Q: The target is a bacterial HTH cro/C1-type domain-containing protein: MSEILREEFMAPLKISAYFLAKRIGVPTSRIQDILHDRRQVTIDTSIRLGRFFGVSERYFLNLQNDIDIRNAKQRKGKEYQRIQKYDSA

The starting nanobody, numbered sequentially along its chain, is: QVQLQESGGGLVQPGGSLRLSCAASGFTVSKAVMSWVRQAPGEGREWVSSIFRKVKYLYYDDSVKGRFTIARDNVKNTLYLLMDSLKSDDTAVYYCTTRTLDPETGRVGQVWGQGTQVTVSS

Modelled complex:
Amino acid sequence: MSEILREEFMAPLKISAYFLAKRIGVPTSRIQDILHDRRQVTIDTSIRLGRFFGVSERYFLNLQNDIDIRNAKQRKGKEYQRIQKYDSA
Amino acid sequence: QVQLQESGGGLVQPGGSLRLSCAASGFTVSKAVMSWVRQAPGEGREWVSSIFRKVKYLYYDDSVKGRFTIARDNVKNTLYLLMDSLKSDDTAVYYCTTRTLDPETGRVGQVWGQGTQVTVSS
Repeated sequence: MSEILREEFMAPLKISAYFLAKRIGVPTSRIQDILHDRRQVTIDTSIRLGRFFGVSERYFLNLQNDIDIRNAKQRKGKEYQRIQKYDSA
Repeated sequence: QVQLQESGGGLVQPGGSLRLSCAASGFTVSKAVMSWVRQAPGEGREWVSSIFRKVKYLYYDDSVKGRFTIARDNVKNTLYLLMDSLKSDDTAVYYCTTRTLDPETGRVGQVWGQGTQVTVSS
């Protein structure tokens, strides 16, 4: 998540963590923590980033969730596959 | 100077497939975040998919995961959206779009294509 925000959204536009935080109305530490993998994107942050970067309000949250699911499956995919669906019929 | 032109839309039956194309000029598609966005009549714009410039991750909205595939051809400088298992809810005008930095003004702008209509008959 942090790599995408830094390399794909901020760097091409030449904006700093300070500038971004000021523009979306959050403390700079929130942005810095996200960029250093110390904080996850919340619903509030996803809405703010979406409005600023001109994508959907859920875009960054969905992106984070997809990445986290992919990483979990790489670590524990076989464990997950052994879980059987509950048969309610 | 930067221009995007979509094509490949049309009328299909539910369960059908389409491939949308977005021909780019004035920039290299591999050096930008490229996105597909759709808008149904009377609704807001919905971000469908994105392909990134450095990161190999592909973004899909939950409503299209497993059905749509984004791709680019760097030789043809063209972005694609392969749409399978189409549903009536997929009926919309589909746009490709990118963000660019204007080197003269330092301002960021969003560039949009003219759109291509996809209609899934109900």

A: All the structures and binding outcomes discussed here come from computation, and none is a measurement.

Q: The first round is Y59M, in the binder's CDR2. The tyrosine rests against target Y59, N62 and L63. How does methionine fare?

A: It is predicted to weaken binding, so the starting sequence remains the working design. No reliable pose emerges for the variant. A flexible chain may be a poor substitute for a broad ring on this target helix.

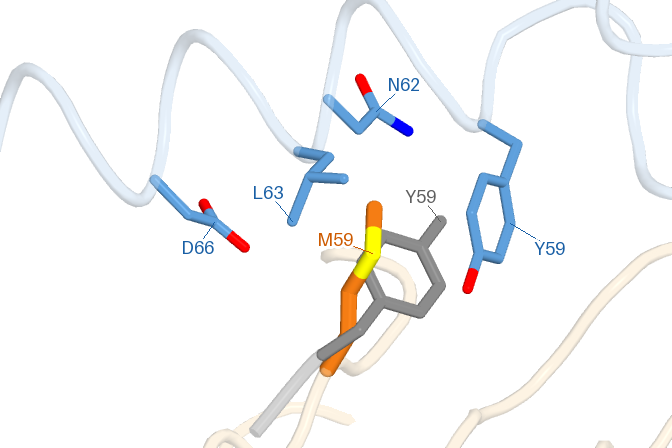
Y59M is shown with target Y59, N62, L63 and D66, with the old side chain gray, the new one orange and target residues blue. Only one of the repeated predictions is pictured each time, with dashes for its possible hydrogen bonds; the discussion ignores those that don't recur across predictions.

Q: What about V55F, also in CDR2? The valine touches target E3, I4 and E8, and its backbone hydrogen-bonds to E8.

A: Predicted binding is essentially unchanged, and valine stays. Phenylalanine keeps the backbone bond and the contacts with target E3 and I4, while trading packing on E8 for I67. The site seems to accept either hydrophobic side chain.

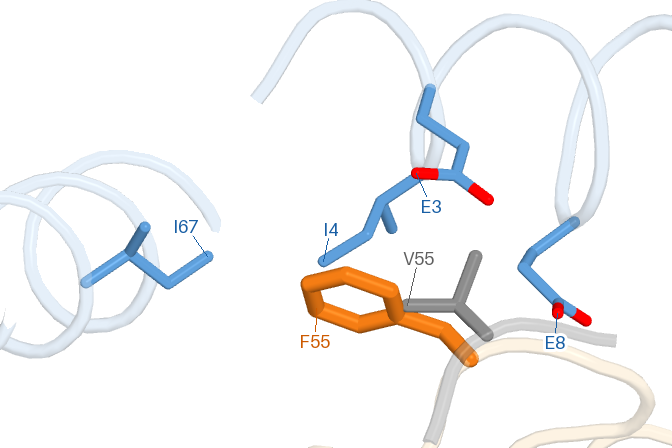
V55F appears with target E3, I4, E8 and I67.

Q: And Y59V, putting valine where the binder's tyrosine meets target Y59, N62 and L63?

A: The calculation disfavors it, and tyrosine is kept. This variant cannot be placed with confidence either. Together with methionine, it suggests that hydrophobic character alone is not enough here.

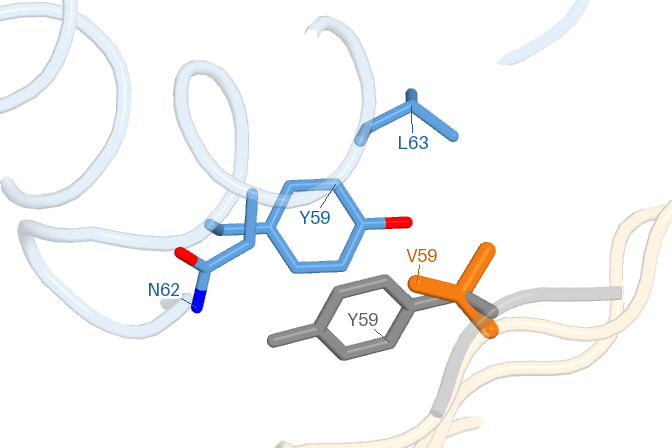
Y59V is drawn beside target Y59, N62 and L63.

Q: In CDR3, binder L101 has no steady contact with the target. What does L101R do?

A: It is predicted to strengthen binding and joins the working design. The arginine has no steady partner either, so the contacts don't explain the gain. A charged side chain may simply suit an exposed position better than leucine.

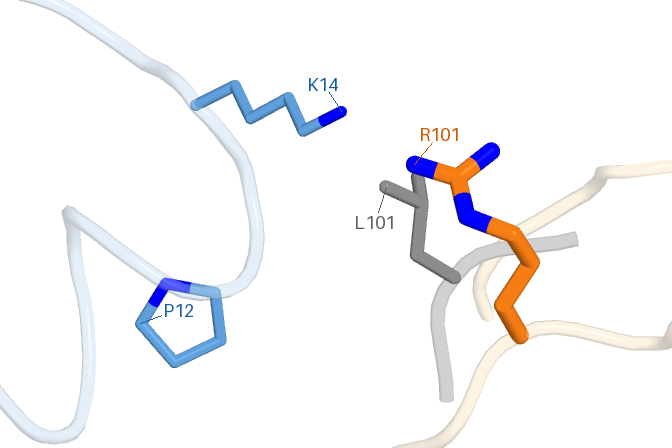
L101R is shown with target P12 and K14.

Q: F52W/Y57F changes two CDR2 rings. Binder F52 lies against target I4, E8 and L63, while binder Y57 touches L63, D66, I67 and R70 and hydrogen-bonds to D66. What happens?

A: The pair is predicted to destabilize the complex greatly and is dropped. There is no trustworthy pose to inspect. Tryptophan may crowd its site, and phenylalanine lacks tyrosine's hydrogen-bonding hydroxyl, but the two effects cannot be separated.

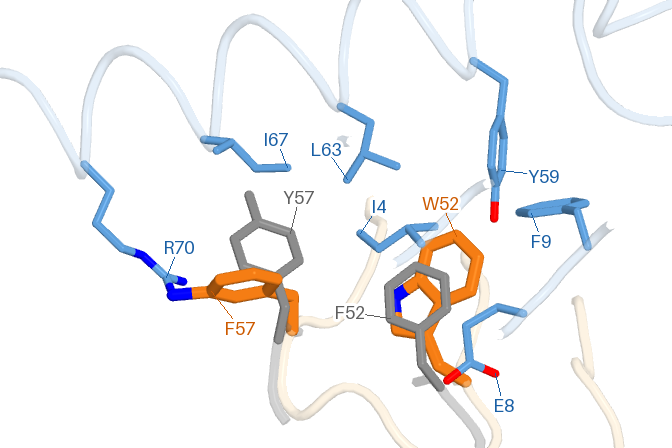
F52W/Y57F appears among target I4, E8, F9, Y59, L63, I67 and R70.

Q: Binder K54, in CDR2, forms a salt bridge with target E7 and a backbone hydrogen bond to E8. How does K54A compare?

A: It is predicted to bind worse, so lysine stays. Alanine preserves the backbone bond but loses the salt bridge, which suggests that positive charge is useful beside this acidic stretch.

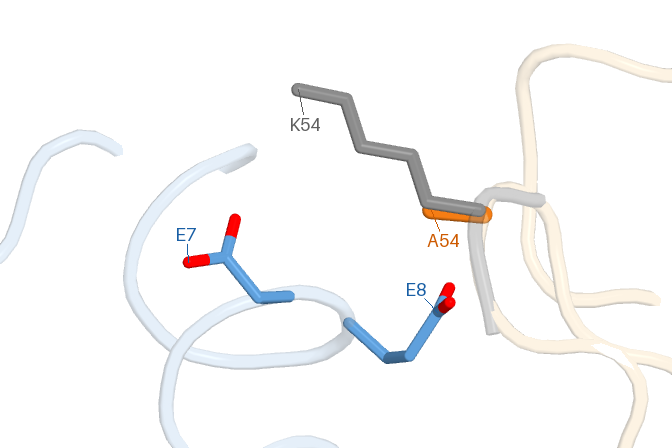
K54A is drawn with target E7 and E8.

Q: F52D puts aspartate in place of the binder ring that contacts target I4, E8 and L63. What is the result?

A: The replacement is computed to be favorable and is carried forward alongside L101R. The pose shifts, leaving the aspartate against target E8, a like charge. Binder K56 gains a salt bridge to target E3 and binder V33 meets target F9, while binder W47 and S50 lose, respectively, their packing and hydrogen bond with target Y59. The benefit probably comes from the rearrangement, since the aspartate's own contacts don't account for it.

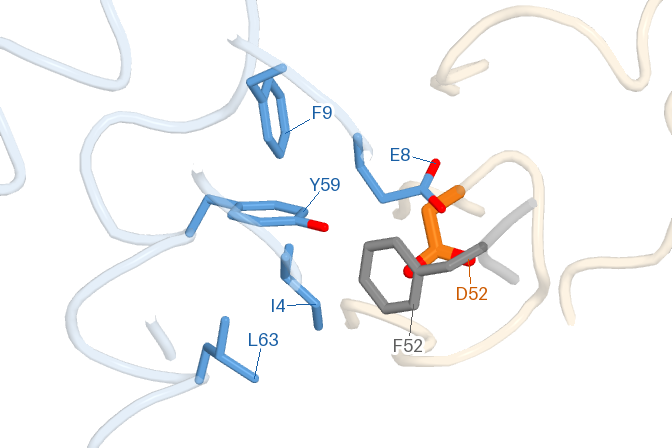
F52D is shown among target I4, E8, F9, Y59 and L63.

Q: Next is D52F/Y57F. Binder D52 sits by target E8, and binder Y57 now touches target I4, Y59 and L63, hydrogen-bonding to the L63 backbone. How does this go?

A: It is predicted to weaken binding, and neither replacement is kept. The pose shifts again: binder F52 covers target I4, E8, F9 and L63, and binder F57 lies along L63, D66, I67 and R70 without a hydrogen bond. The salt bridge to target E3 disappears. Undoing the previous round could be enough to explain the loss, so the hydroxyl's share is uncertain.

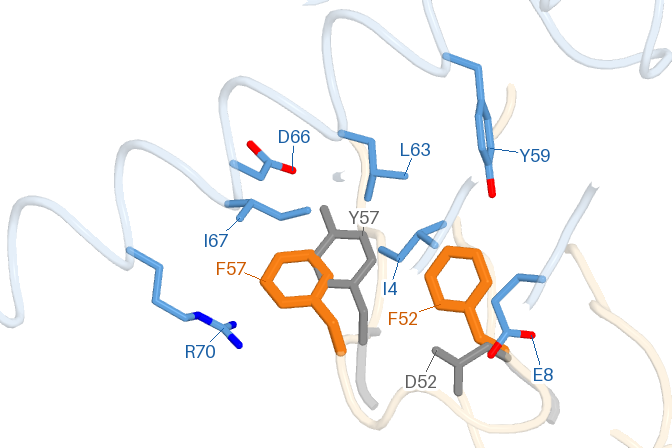
D52F/Y57F appears with target I4, E8, L63, D66 and R70, the old binder laid onto the new pose.

Q: What about K54R/Y59D? Binder K54 still pairs with target E7 and bonds to E8 through its backbone. Binder Y59 contacts target S56, R58, Y59 and N62, with a hydrogen bond to S56.

A: The calculation strongly disfavors it, so the working design stands. No dependable pose results. Arginine preserves the charge, and earlier rounds make the lost tyrosine the likelier cause, though this pair doesn't isolate it.

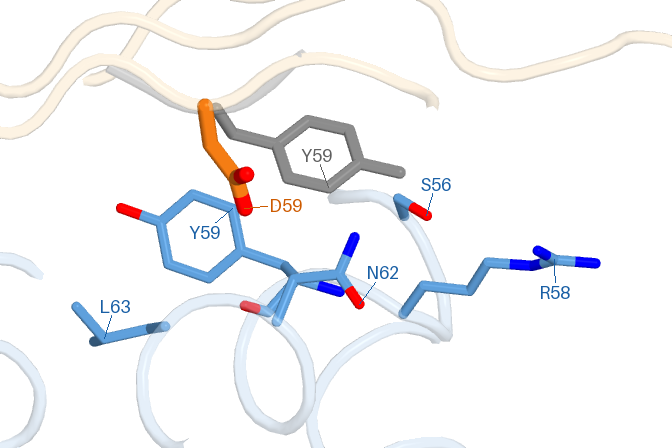
Y59D is laid onto the earlier design's pose, beside target S56, R58, Y59, N62 and L63.

Q: R53F/Q110L spans CDR2 and CDR3. Binder R53 touches target E8 and P12, forms a salt bridge and a backbone hydrogen bond with E8, and bonds to the E7 backbone. Binder Q110 only grazes target G54. What comes of it?

A: This variant is predicted to bind worse and is set aside. Binder F53 rests on target E7, E8 and P12 and keeps the backbone bond to E8, while binder L110 settles against target G54. The added packing may not repay the arginine's lost polar interactions, although either replacement could contribute.

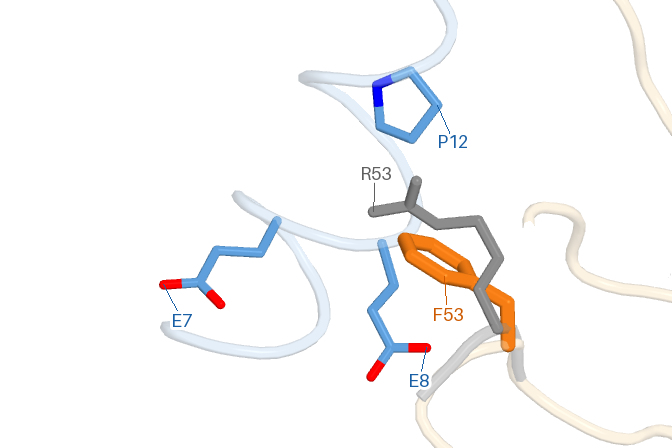
R53F is drawn with target E7, E8 and P12.

Q: And D52L/Y57W, where binder D52 adjoins target E8, and binder Y57 meets target I4, Y59 and L63 and bonds to the L63 backbone?

A: That is computed to be highly unfavorable, and both are discarded. Leucine contacts target I4, E8 and F9, and tryptophan contacts Y59, L63 and D66. The hydrogen bond to L63 goes, as do the salt bridges from binder K54 and K56 to target E7 and E3. Those losses may outweigh the new packing, but neither replacement can be blamed alone.

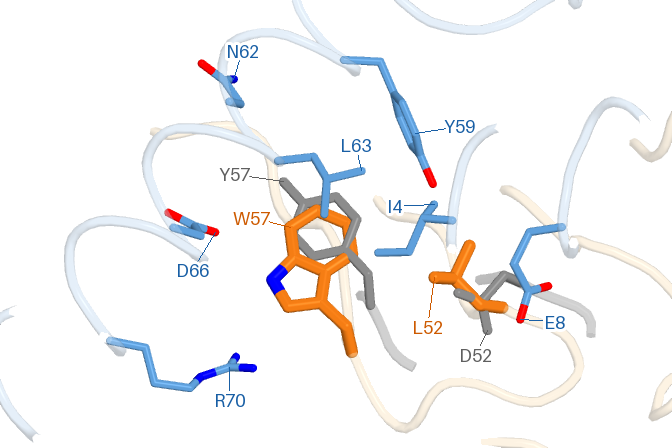
D52L/Y57W is shown among target I4, E8, Y59, N62, L63, D66 and R70.

Q: How about D52F/R99P? Binder D52 is next to target E8. Binder R99, in CDR3, hydrogen-bonds to the backbone of target F52 and leans on target F53.

A: The pair is predicted to stabilize the complex greatly and enters the working design. The pose shifts, with binder F52 back on target I4, E8 and L63 and binder P99 against target F9. Binder W47 and S50 recover their packing and hydrogen bond with target Y59, and binder R53 moves its salt bridge from target E8 to E7.

Only R99P separates this variant from the earlier L101R design, which F52D had already surpassed, so the gain points to proline. Its compact ring may fit against target F9 while stiffening the loop.

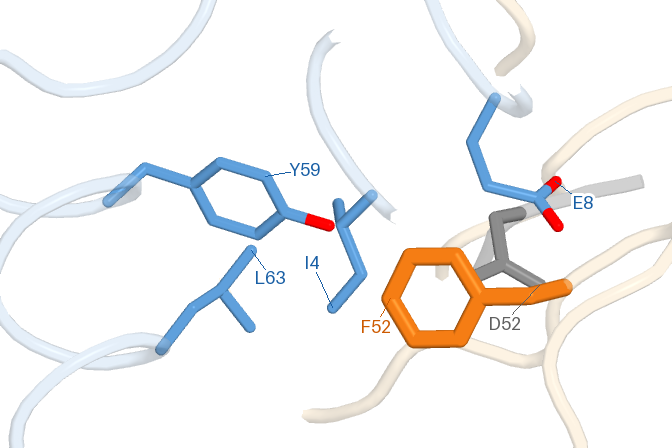
D52F appears with target I4, E8, Y59 and L63.

Q: Binder Y59 once more lies against target Y59, N62 and L63. What does Y59N do in this setting?

A: It is predicted to weaken binding sharply, so tyrosine remains. Asparagine finds no lasting contact, the pose moves, and binder W47 and S50 lose their interactions with target Y59. As the other replacements here suggest, the large ring probably helps seat this whole face of the binder.

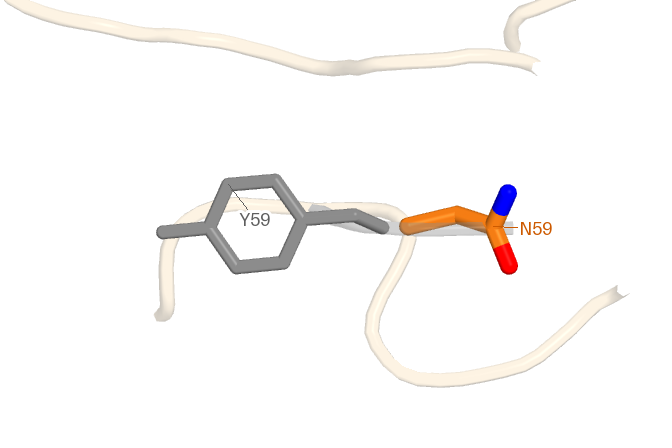
Y59N is shown with the old binder laid onto the new pose and no target residue close enough to draw.

Q: Binder S50, in CDR2, hydrogen-bonds to target Y59. How does S50F fare?

A: It is disfavored by the calculation, and serine stays. Phenylalanine touches target Y59 but cannot form that bond. Packing is also lost between binder Y59 and target Y59, and between binder Y57 and target D66, so the bulk probably disturbs its neighbors.

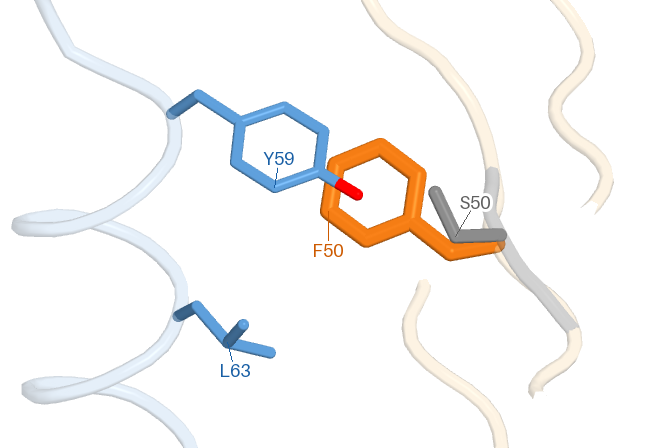
S50F is drawn beside target Y59 and L63.

Q: Binder R101 now hydrogen-bonds to the backbones of target L13 and K14 and touches L13 and F19. What about R101K?

A: The computed outcome is about the same, and arginine is retained. Lysine keeps only the packing and hydrogen bond with target L13. Either long, positive side chain seems adequate.

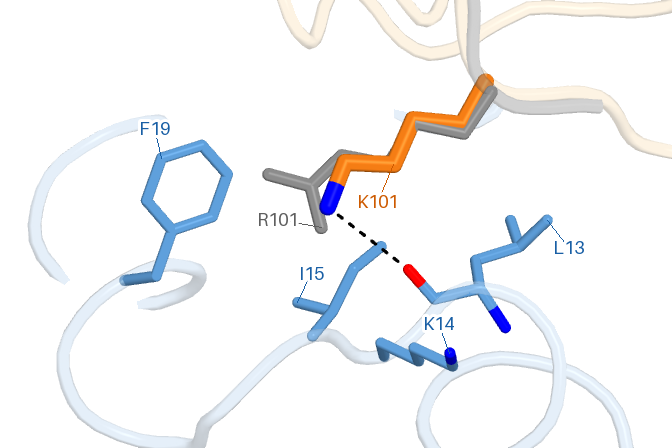
R101K appears with target L13, K14, I15 and F19.

Q: And P99W, replacing the binder proline that sits on target F9?

A: The variant is predicted to bind far worse, so proline stays. Tryptophan reaches target F9, L13, F53 and V55 and hydrogen-bonds to the F53 backbone. However, binder V33 leaves target F9, binder W47 leaves target S56, and binder R53 loses its salt bridge to target E7. Extra bulk or a looser loop may cost more than the new contacts provide.

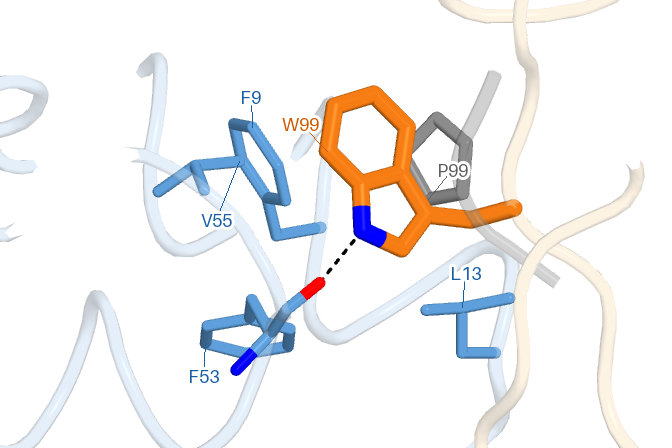
P99W is shown among target F9, L13, F53 and V55.

Q: Which design comes out best overall?

A: The one carrying R99P/L101R, which is predicted to bind far better than the start and has a confidently modelled interface. Its sequence is: QVQLQESGGGLVQPGGSLRLSCAASGFTVSKAVMSWVRQAPGEGREWVSSIFRKVKYLYYDDSVKGRFTIARDNVKNTLYLLMDSLKSDDTAVYYCTTPTRDPETGRVGQVWGQGTQVTVSS

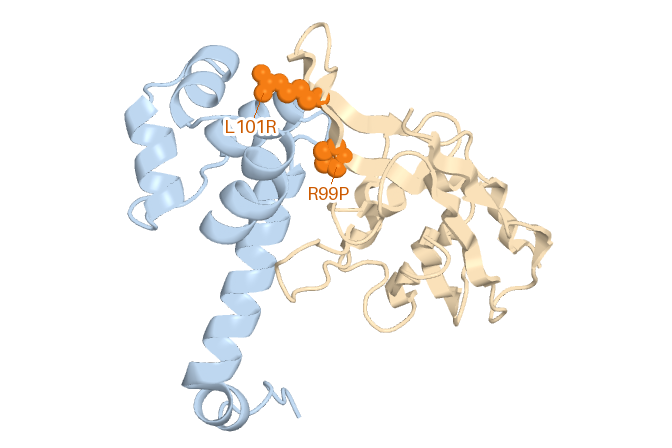
The whole final complex has the target pale blue, the binder pale orange and the side chains that differ from the start as orange spheres.

Q: What does this target want from a binder?

A: The predictions favor an aromatic face against the target's helices. Binder Y59 meets target Y59, N62 and L63, supported by framework W47 and a small, hydrogen-bonding S50. Binder Y57 bonds to target D66, and binder F52 covers target I4 and L63, although aspartate at 52 is favored in a shifted pose when 99 is arginine.

They also favor positive side chains at binder 53 and 54, facing target E7 and E8, a compact proline at 99 against target F9, and arginine or lysine at 101 near target L13. Binder 55 accepts valine or phenylalanine.

The calculations argue against replacing binder Y59, adding bulk at 50 or 99, and removing the charge at 54. Replacements at 53 and 57 are disfavored too, though they appear only in pairs. More contacts from one side chain need not improve predicted binding when its neighbors lose theirs.